Scientist: The site on small ribosomal subunit protein bS16, from Actinomycetota, sets greasy side chains beside a loop rich in polar groups. How does a nanobody cover the first while replacing the hydrogen bonds that the second makes with water?

The target sequence is: MAVRLRLTRVGKKKQPTYRIVAADQRSPRDGRFIEIIGTYNPRAEPSAIKVNNTAAVKWLSQGAQPSERVRKLLELSGAWAAHTTGADAPEVFQVPEPEAAPEPTSEPVSAVASGSDA

The starting nanobody is: QVQLVESGGALVQPGGSLRLSCAASGRTFSIVGMRWYRQAPGKEREWVAYIDWILDEPLYEDSVKGRFTISRDDARNTVYLQMNSLKPEDTAVYYCAADVFTVGRAEYYWGQGTQVTVSS

Folding the sequences together gives this model.
Amino acid sequence: MAVRLRLTRVGKKKQPTYRIVAADQRSPRDGRFIEIIGTYNPRAEPSAIKVNNTAAVKWLSQGAQPSERVRKLLELSGAWAAHTTGADAPEVFQVPEPEAAPEPTSEPVSAVASGSDA
Amino acid sequence: QVQLVESGGALVQPGGSLRLSCAASGRTFSIVGMRWYRQAPGKEREWVAYIDWILDEPLYEDSVKGRFTISRDDARNTVYLQMNSLKPEDTAVYYCAADVFTVGRAEYYWGQGTQVTVSS
Repeated sequence: MAVRLRLTRVGKKKQPTYRIVAADQRSPRDGRFIEIIGTYNPRAEPSAIKVNNTAAVKWLSQGAQPSERVRKLLELSGAWAAHTTGADAPEVFQVPEPEAAPEPTSEPVSAVASGSDA
Repeated sequence: QVQLVESGGALVQPGGSLRLSCAASGRTFSIVGMRWYRQAPGKEREWVAYIDWILDEPLYEDSVKGRFTISRDDARNTVYLQMNSLKPEDTAVYYCAADVFTVGRAEYYWGQGTQVTVSS
């Protein structure tokens, strides 16, 4: 069984969104897939990408062939370098990162905090 | 880190054509998409066209579809906007913008704009 990593379109009309999928080579582009390993939204401003690098490297190590478009996404995420050179990559690459809770004031800096002057 | 320079804006008559260019320099391998916007005097900036390096599938705003064509030349790190059948309503400053991805963030970079004027 030959597996490919490819993009499938899931958005409709004015807002196309894409999944990065592992699928049997013989499956249609919009057909069944084995696993979703990421998403790409080019219409977000800025564009948004999420890649499960752990899953991508696993499929690559098993001989899965990425499309040129998916390879570009894996180069961005770090999965391609991890597969080819053993470089470190995050388990999940996501841009933009999920918004972190703001930290408005964790420790105010008062004049006393620099008390080495006295 | 990425610099964009638009060029090609001019005064043309209605029905004429122009080709705008947006040349990118710096860390251009981090660019994943480029967009054209335009802003007429006293109006809000509006999106015109988009092309990316991943899908290579252009998208257009409805009012320019069929008249404008966005394309790219990877060897020159340049994106073009071919504008045909120009109308006075197309008069605006045209800007390009680039999506740049780094680890954990996405950023826009903007050019300074180029003026297109369509009048007789």

Colleague: Every structure and outcome here is computed, with each swap's effect inferred from a predicted complex and never measured. Numbering runs sequentially along each chain, without an antibody scheme. We compare each variant with the baseline, the best design so far.

Scientist: What happens on changing the binder's alanine 106 to glycine, in CDR3?

Colleague: Predicted binding is about the same, so alanine stays. Its methyl group rests on the target's Pro46, whereas glycine only grazes the target's Val95. That small contact seems to contribute little.

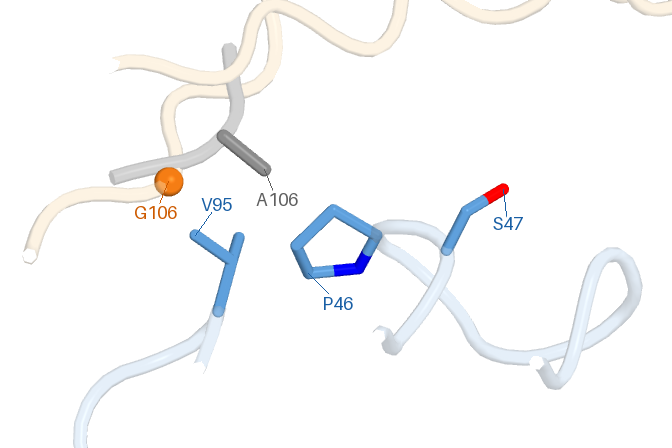
Alanine 106 to glycine, with the old side chain gray, the new one orange, and target residues Pro46, Ser47 and Val95 blue. Only one of the repeated predictions is pictured each time, with dashes for its possible hydrogen bonds; only those that persist from model to model count as bonds in the text.

Scientist: What about aspartate 52 to lysine in CDR2, with glycine 104 to asparagine and tyrosine 108 to phenylalanine in CDR3?

Colleague: That variant is predicted to bind far worse and is dropped. In the baseline, Asp52 hydrogen-bonds to the target's Tyr40, Tyr108 lies against target Glu45 and Pro46, and Gly104 hardly makes contact. The variant cannot be placed reliably. Replacing a short acceptor with a long, positive side chain is a plausible cause, but the swaps cannot be judged separately.

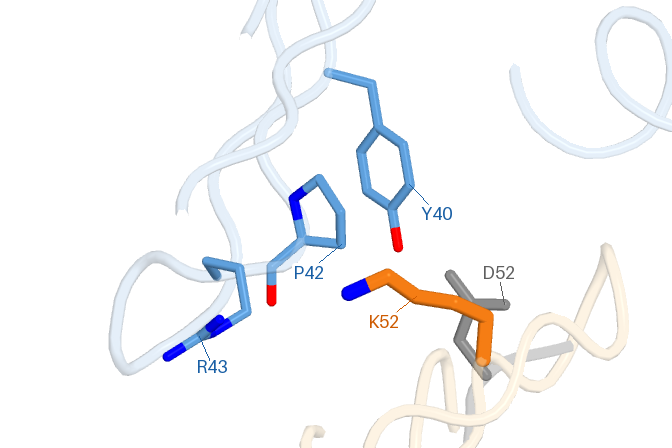
Aspartate 52 to lysine, overlaid on the earlier pose beside target Tyr40, Pro42 and Arg43.

Scientist: And glycine 104 to histidine, alone?

Colleague: The prediction hardly moves, and the baseline stands. Both residues merely brush the target's Phe93 and Glu97, so the ring apparently finds nothing to grip.

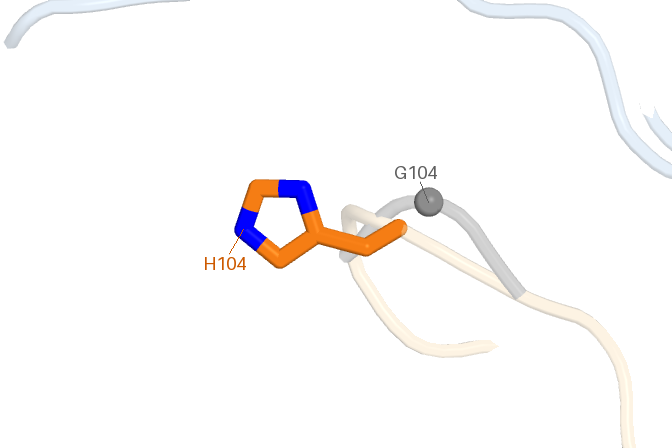
Glycine 104 to histidine, with the old binder overlaid on the new pose and no target residue close enough to draw.

Scientist: How does isoleucine 54 to aspartate fare, in CDR2?

Colleague: It is predicted to bind much worse, so isoleucine remains. Ile54 nestles against the target's Tyr40 and Leu73, and with aspartate no dependable arrangement emerges. A carboxylate there would probably shed water without enough compensation from those largely nonpolar neighbours.

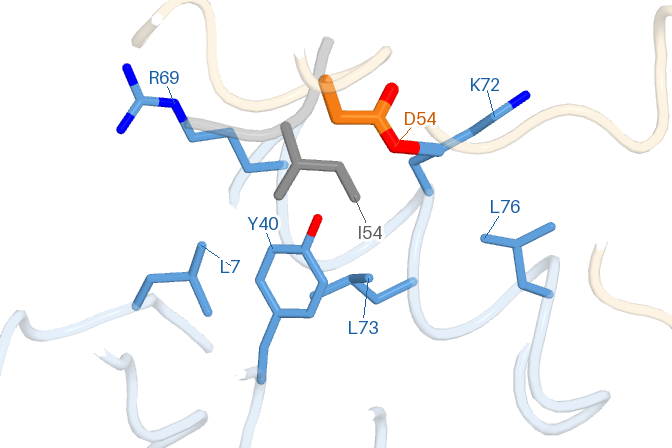
Isoleucine 54 to aspartate among target Leu7, Tyr40, Arg69, Lys72, Leu73 and Leu76.

Scientist: Suppose we change phenylalanine 101 to glycine, in CDR3.

Colleague: Predicted binding is far worse, and the swap is discarded. The ring spans the target's Ile49, Leu76 and Val95, and without it the binder's placement is uncertain. Glycine likely leaves that hydrophobic patch uncovered and may also loosen the loop.

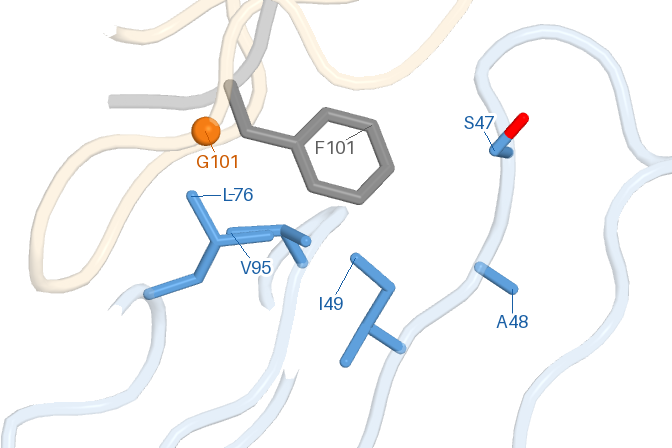
Phenylalanine 101 to glycine near target Ile49, Leu76 and Val95.

Scientist: What does leucine 55 to glutamine do, in CDR2?

Colleague: The variant is predicted to bind worse, so we keep leucine. Its side chain fits against the target's Tyr18, Tyr40 and Pro42, while its backbone hydrogen-bonds to target Arg69. Glutamine's contacts cannot be assigned with confidence, but a polar amide presumably suits those rings less well than a branched hydrocarbon.

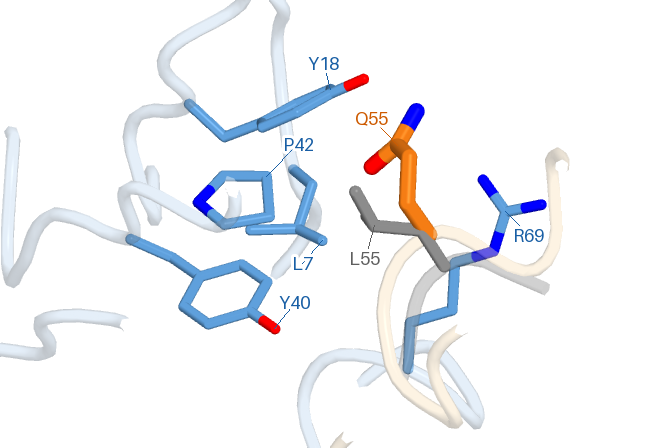
Leucine 55 to glutamine, overlaid on the earlier pose near target Tyr18, Tyr40, Pro42 and Arg69.

Scientist: And glycine 104 to alanine?

Colleague: No real change is predicted, and glycine stays. Glycine skims the target's Phe93 and Glu97, and alanine skims only Glu97. Together with histidine, this suggests a tolerant position on the rim.

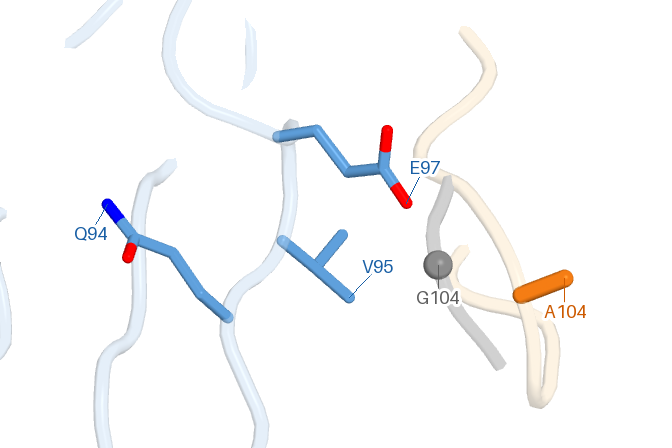
Glycine 104 to alanine beside target Gln94, Val95 and Glu97.

Scientist: In CDR1, what comes of arginine 35 to glutamine?

Colleague: Binding is predicted to be far worse, so arginine is retained. Arg35 hydrogen-bonds to the target's Ser47 and to the backbone of its Pro42 and Ala44, while lying along its Glu45. The variant has no trustworthy pose. Glutamine is shorter and has fewer donors, so it probably cannot bridge the loop as the guanidinium group does.

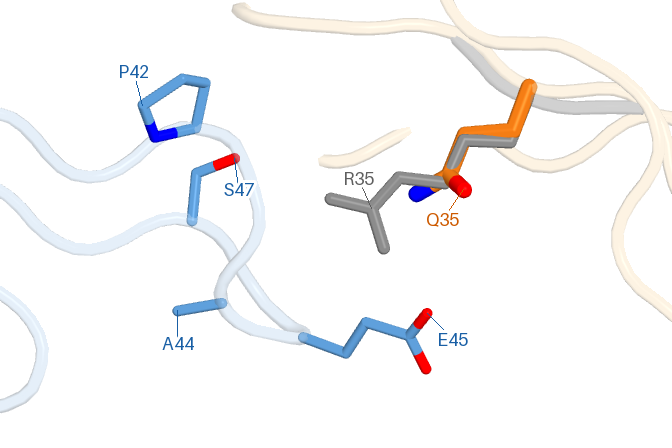
Arginine 35 to glutamine, overlaid on the earlier pose with target Pro42, Ala44, Glu45 and Ser47.

Scientist: What about valine 32 to isoleucine in CDR1, with aspartate 99 to serine and glutamate 107 to tyrosine in CDR3?

Colleague: This variant is predicted to bind better and becomes the baseline. Ile32 keeps valine's contact with the target's Leu76. Ser99 bonds to target Ser47, as aspartate does, and also reaches that residue's backbone. Tyr107 grazes target Pro46, where glutamate has no steady partner.

Elsewhere, the binder's Arg35 trades packing against target Glu45 for packing against Arg43 and a bond to its backbone, and the binder's Tyr50 loses its bond to target Ser47. A small neutral hydroxyl may be easier to bury against this loop than a carboxylate, but no single swap can take the credit.

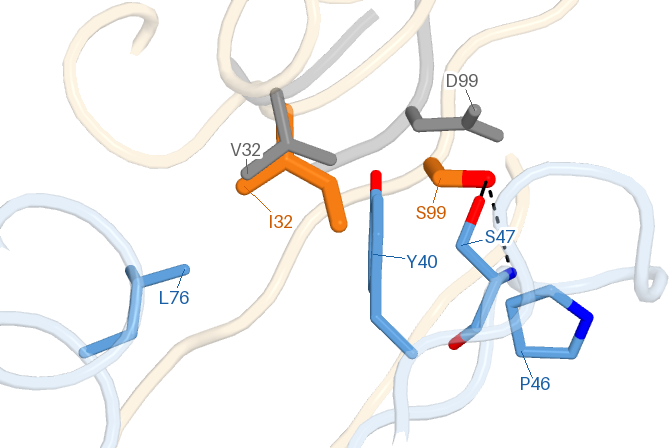
Aspartate 99 to serine and valine 32 to isoleucine, with target Tyr40, Pro46, Ser47 and Leu76.

Scientist: From there, how does serine 99 to tyrosine do?

Colleague: It is predicted to bind worse, so serine stays. The hydrogen bonds to the target's Ser47 give way to packing against its Pro46, Val95 and Pro98. The binder shifts, and its Arg35 lets go of target Arg43. A new salt bridge from binder Arg105 to target Glu99 apparently does not make up for that. The ring may simply be too large.

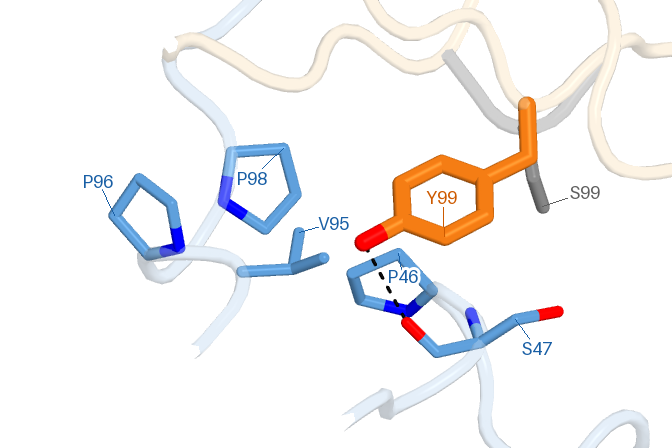
Serine 99 to tyrosine, with the old binder overlaid on the new pose near target Pro46, Ser47, Val95 and Pro98.

Scientist: And tyrosine 50 to leucine, in CDR2?

Colleague: Better binding is predicted, and leucine is carried forward. Tyrosine touches the target's Pro42 and bonds to its backbone. Leucine gives up that bond but lies against both Pro42 and Arg43. The pose adjusts, and the binder's framework Tyr37 gains packing against target Glu45. A smaller side chain may let the surfaces fit more closely, outweighing the lost bond.

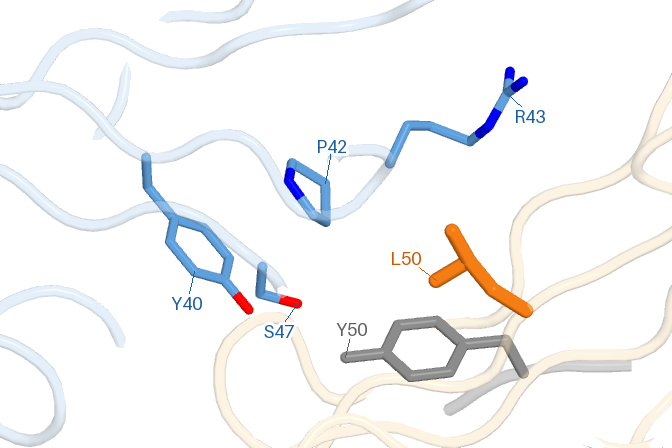
Tyrosine 50 to leucine beside target Tyr40, Pro42, Arg43 and Ser47.

Scientist: What if we combine arginine 35 to valine, aspartate 52 to methionine and tyrosine 108 to valine?

Colleague: The combination is predicted to bind far worse and is set aside. It removes the groups that bond to the target's Tyr40 and its loop from Pro42 to Ser47, along with the ring covering its Glu45 and Pro46. No reliable placement remains. The earlier glutamine variant makes losing Arg35 a likely contributor, though the other swaps may matter too.

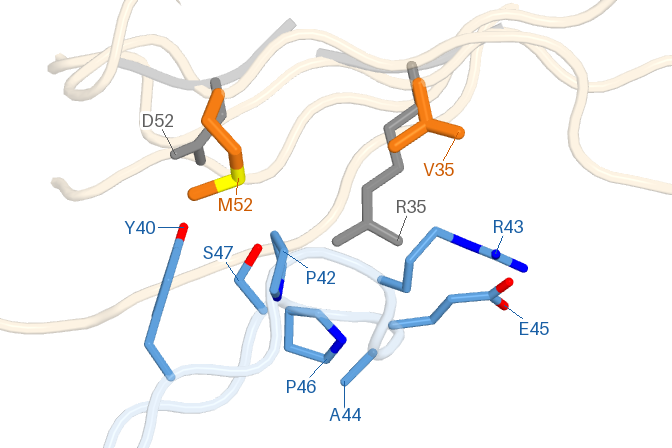
Arginine 35 to valine and aspartate 52 to methionine, overlaid on the earlier pose with target Tyr40 and Pro42 through Ser47.

Scientist: What does glycine 33 to asparagine do, in CDR1?

Colleague: It is predicted to bind better and joins the baseline. Glycine has no lasting contact, whereas Asn33 hydrogen-bonds to the target's Tyr40 and Ser47 and the backbone of its Pro42. An amide both donates and accepts, which probably suits this cluster of polar groups. The gain comes even though the binder's Phe101 loses its packing against target Ile49.

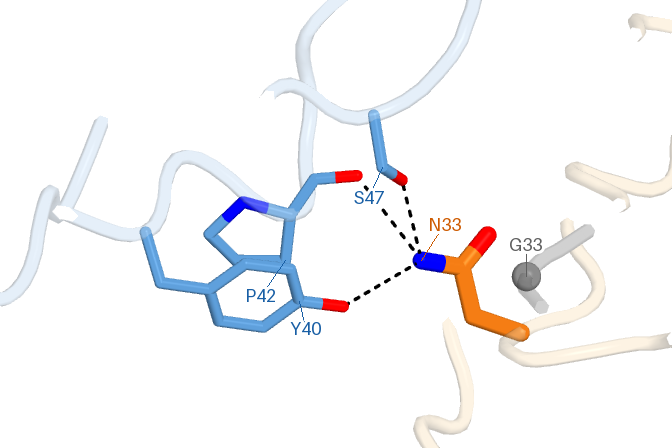
Glycine 33 to asparagine among target Tyr40, Pro42 and Ser47.

Scientist: How does alanine 106 to glycine fare on this baseline?

Colleague: Predicted binding is essentially unchanged, so alanine again stays. Packing against the target's Pro46 fades to a light touch on Pro46 and Val95. The binder's Leu55 gains packing against target Arg69, while Asn33 loses its bond to target Tyr40, so that particular bond may be dispensable.

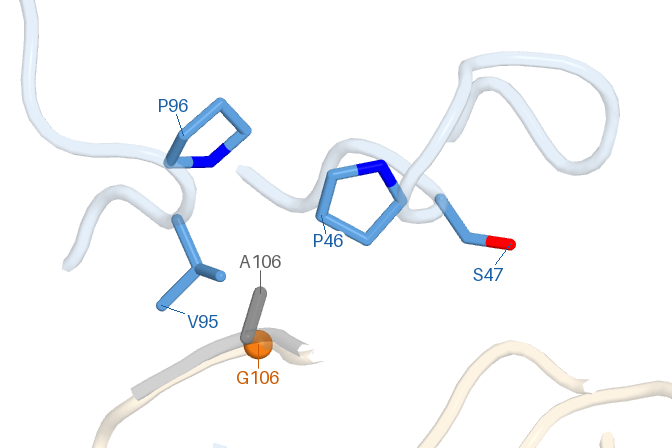
Alanine 106 to glycine near target Pro46, Ser47, Val95 and Pro96.

Scientist: And serine 99 to tryptophan?

Colleague: That is predicted to bind far worse, and serine is kept. The indole lies against the target's Pro46, Ser47, Ile49 and Val95, but serine's hydrogen bonds vanish and the binder moves. Despite added packing elsewhere, Asn33 loses its bonds to target Tyr40 and Pro42, and Arg35 its bond to the target's Arg43 backbone. As with tyrosine, bulk seems to disrupt the polar network.

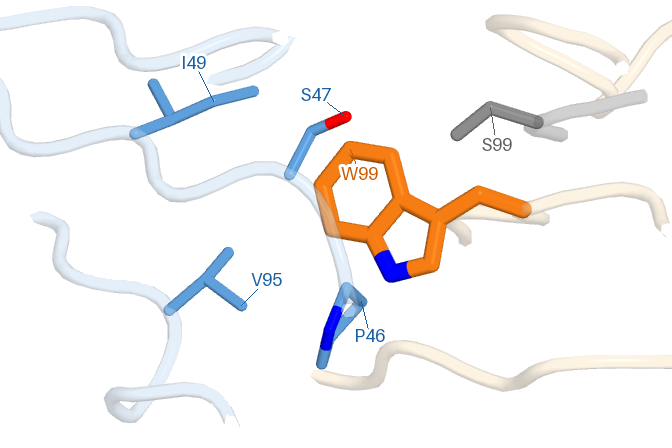
Serine 99 to tryptophan with target Pro46, Ser47, Ile49 and Val95.

Scientist: What about phenylalanine 101 to glycine in this setting?

Colleague: The prediction is for worse binding, so the ring stays. Phe101 now covers the target's Leu76, Phe93 and Val95, while glycine scarcely reaches Leu76. The pose shifts, bringing the binder's Ile32 against target Tyr40. The penalty is milder than before, perhaps because the rest of the interface now holds better.

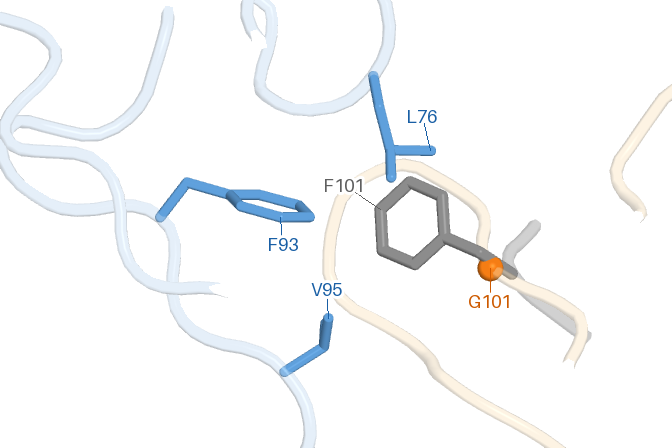
Phenylalanine 101 to glycine beside target Leu76, Phe93 and Val95.

Scientist: And isoleucine 32 to tryptophan, in CDR1?

Colleague: It is predicted to bind worse and is not kept. In this baseline Ile32 only brushes the target's Tyr40, Ser47, Ile49 and Leu76. Tryptophan presses against Ser47 and Leu76 and hydrogen-bonds to Ser47, while the binder's Asn33 loses its bond to target Tyr40. That bond also disappears with Gly106 at no evident cost, so the contacts don't fully explain this result.

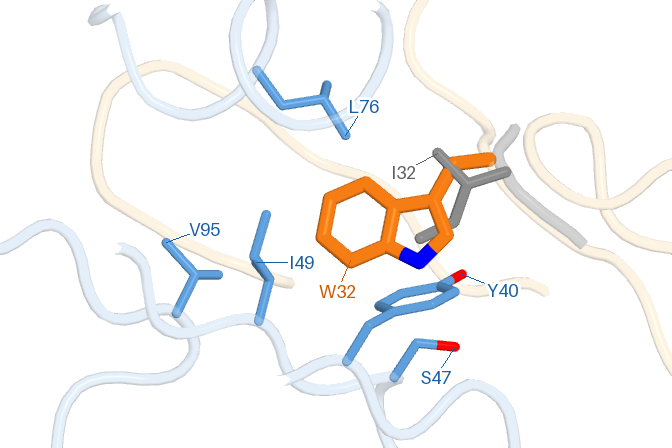
Isoleucine 32 to tryptophan among target Tyr40, Ser47, Ile49, Leu76 and Val95.

Scientist: Which design comes out best overall?

Colleague: The one carrying valine 32 to isoleucine, glycine 33 to asparagine, tyrosine 50 to leucine, aspartate 99 to serine and glutamate 107 to tyrosine. It is predicted to bind far better than the start, though confidence in its modelled interface is only moderate.

Its sequence is: QVQLVESGGALVQPGGSLRLSCAASGRTFSIINMRWYRQAPGKEREWVALIDWILDEPLYEDSVKGRFTISRDDARNTVYLQMNSLKPEDTAVYYCAASVFTVGRAYYYWGQGTQVTVSS

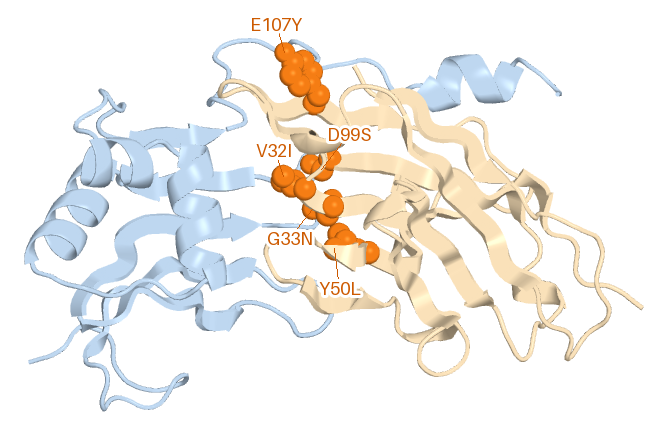
The whole final complex, with the target pale blue, the binder pale orange and the side chains that differ from the start as orange spheres.

Scientist: So what does this target want from a binder?

Colleague: The predictions favor well-fitted hydrogen bonding to the target's loop from Pro42 to Ser47. On the binder, that means a long donor at Arg35, a compact amide at Asn33 and a small polar residue at Ser99, with leucine preferred over tyrosine at position 50. They also favor hydrophobic cover alongside, with Ile54 and Leu55 around the target's Tyr40, and Phe101 over its Leu76, Phe93 and Val95. The binder's Asp52 and Tyr108 look worth keeping, although neither is changed alone.

Binder positions 104 and 106 tolerate the single swaps tried but gain nothing from them. The predictions argue against shortening Arg35, putting charged or polar groups at 54 or 55, removing the ring at 101, and placing large aromatics at 32 or 99, where extra contact comes with worse predicted binding.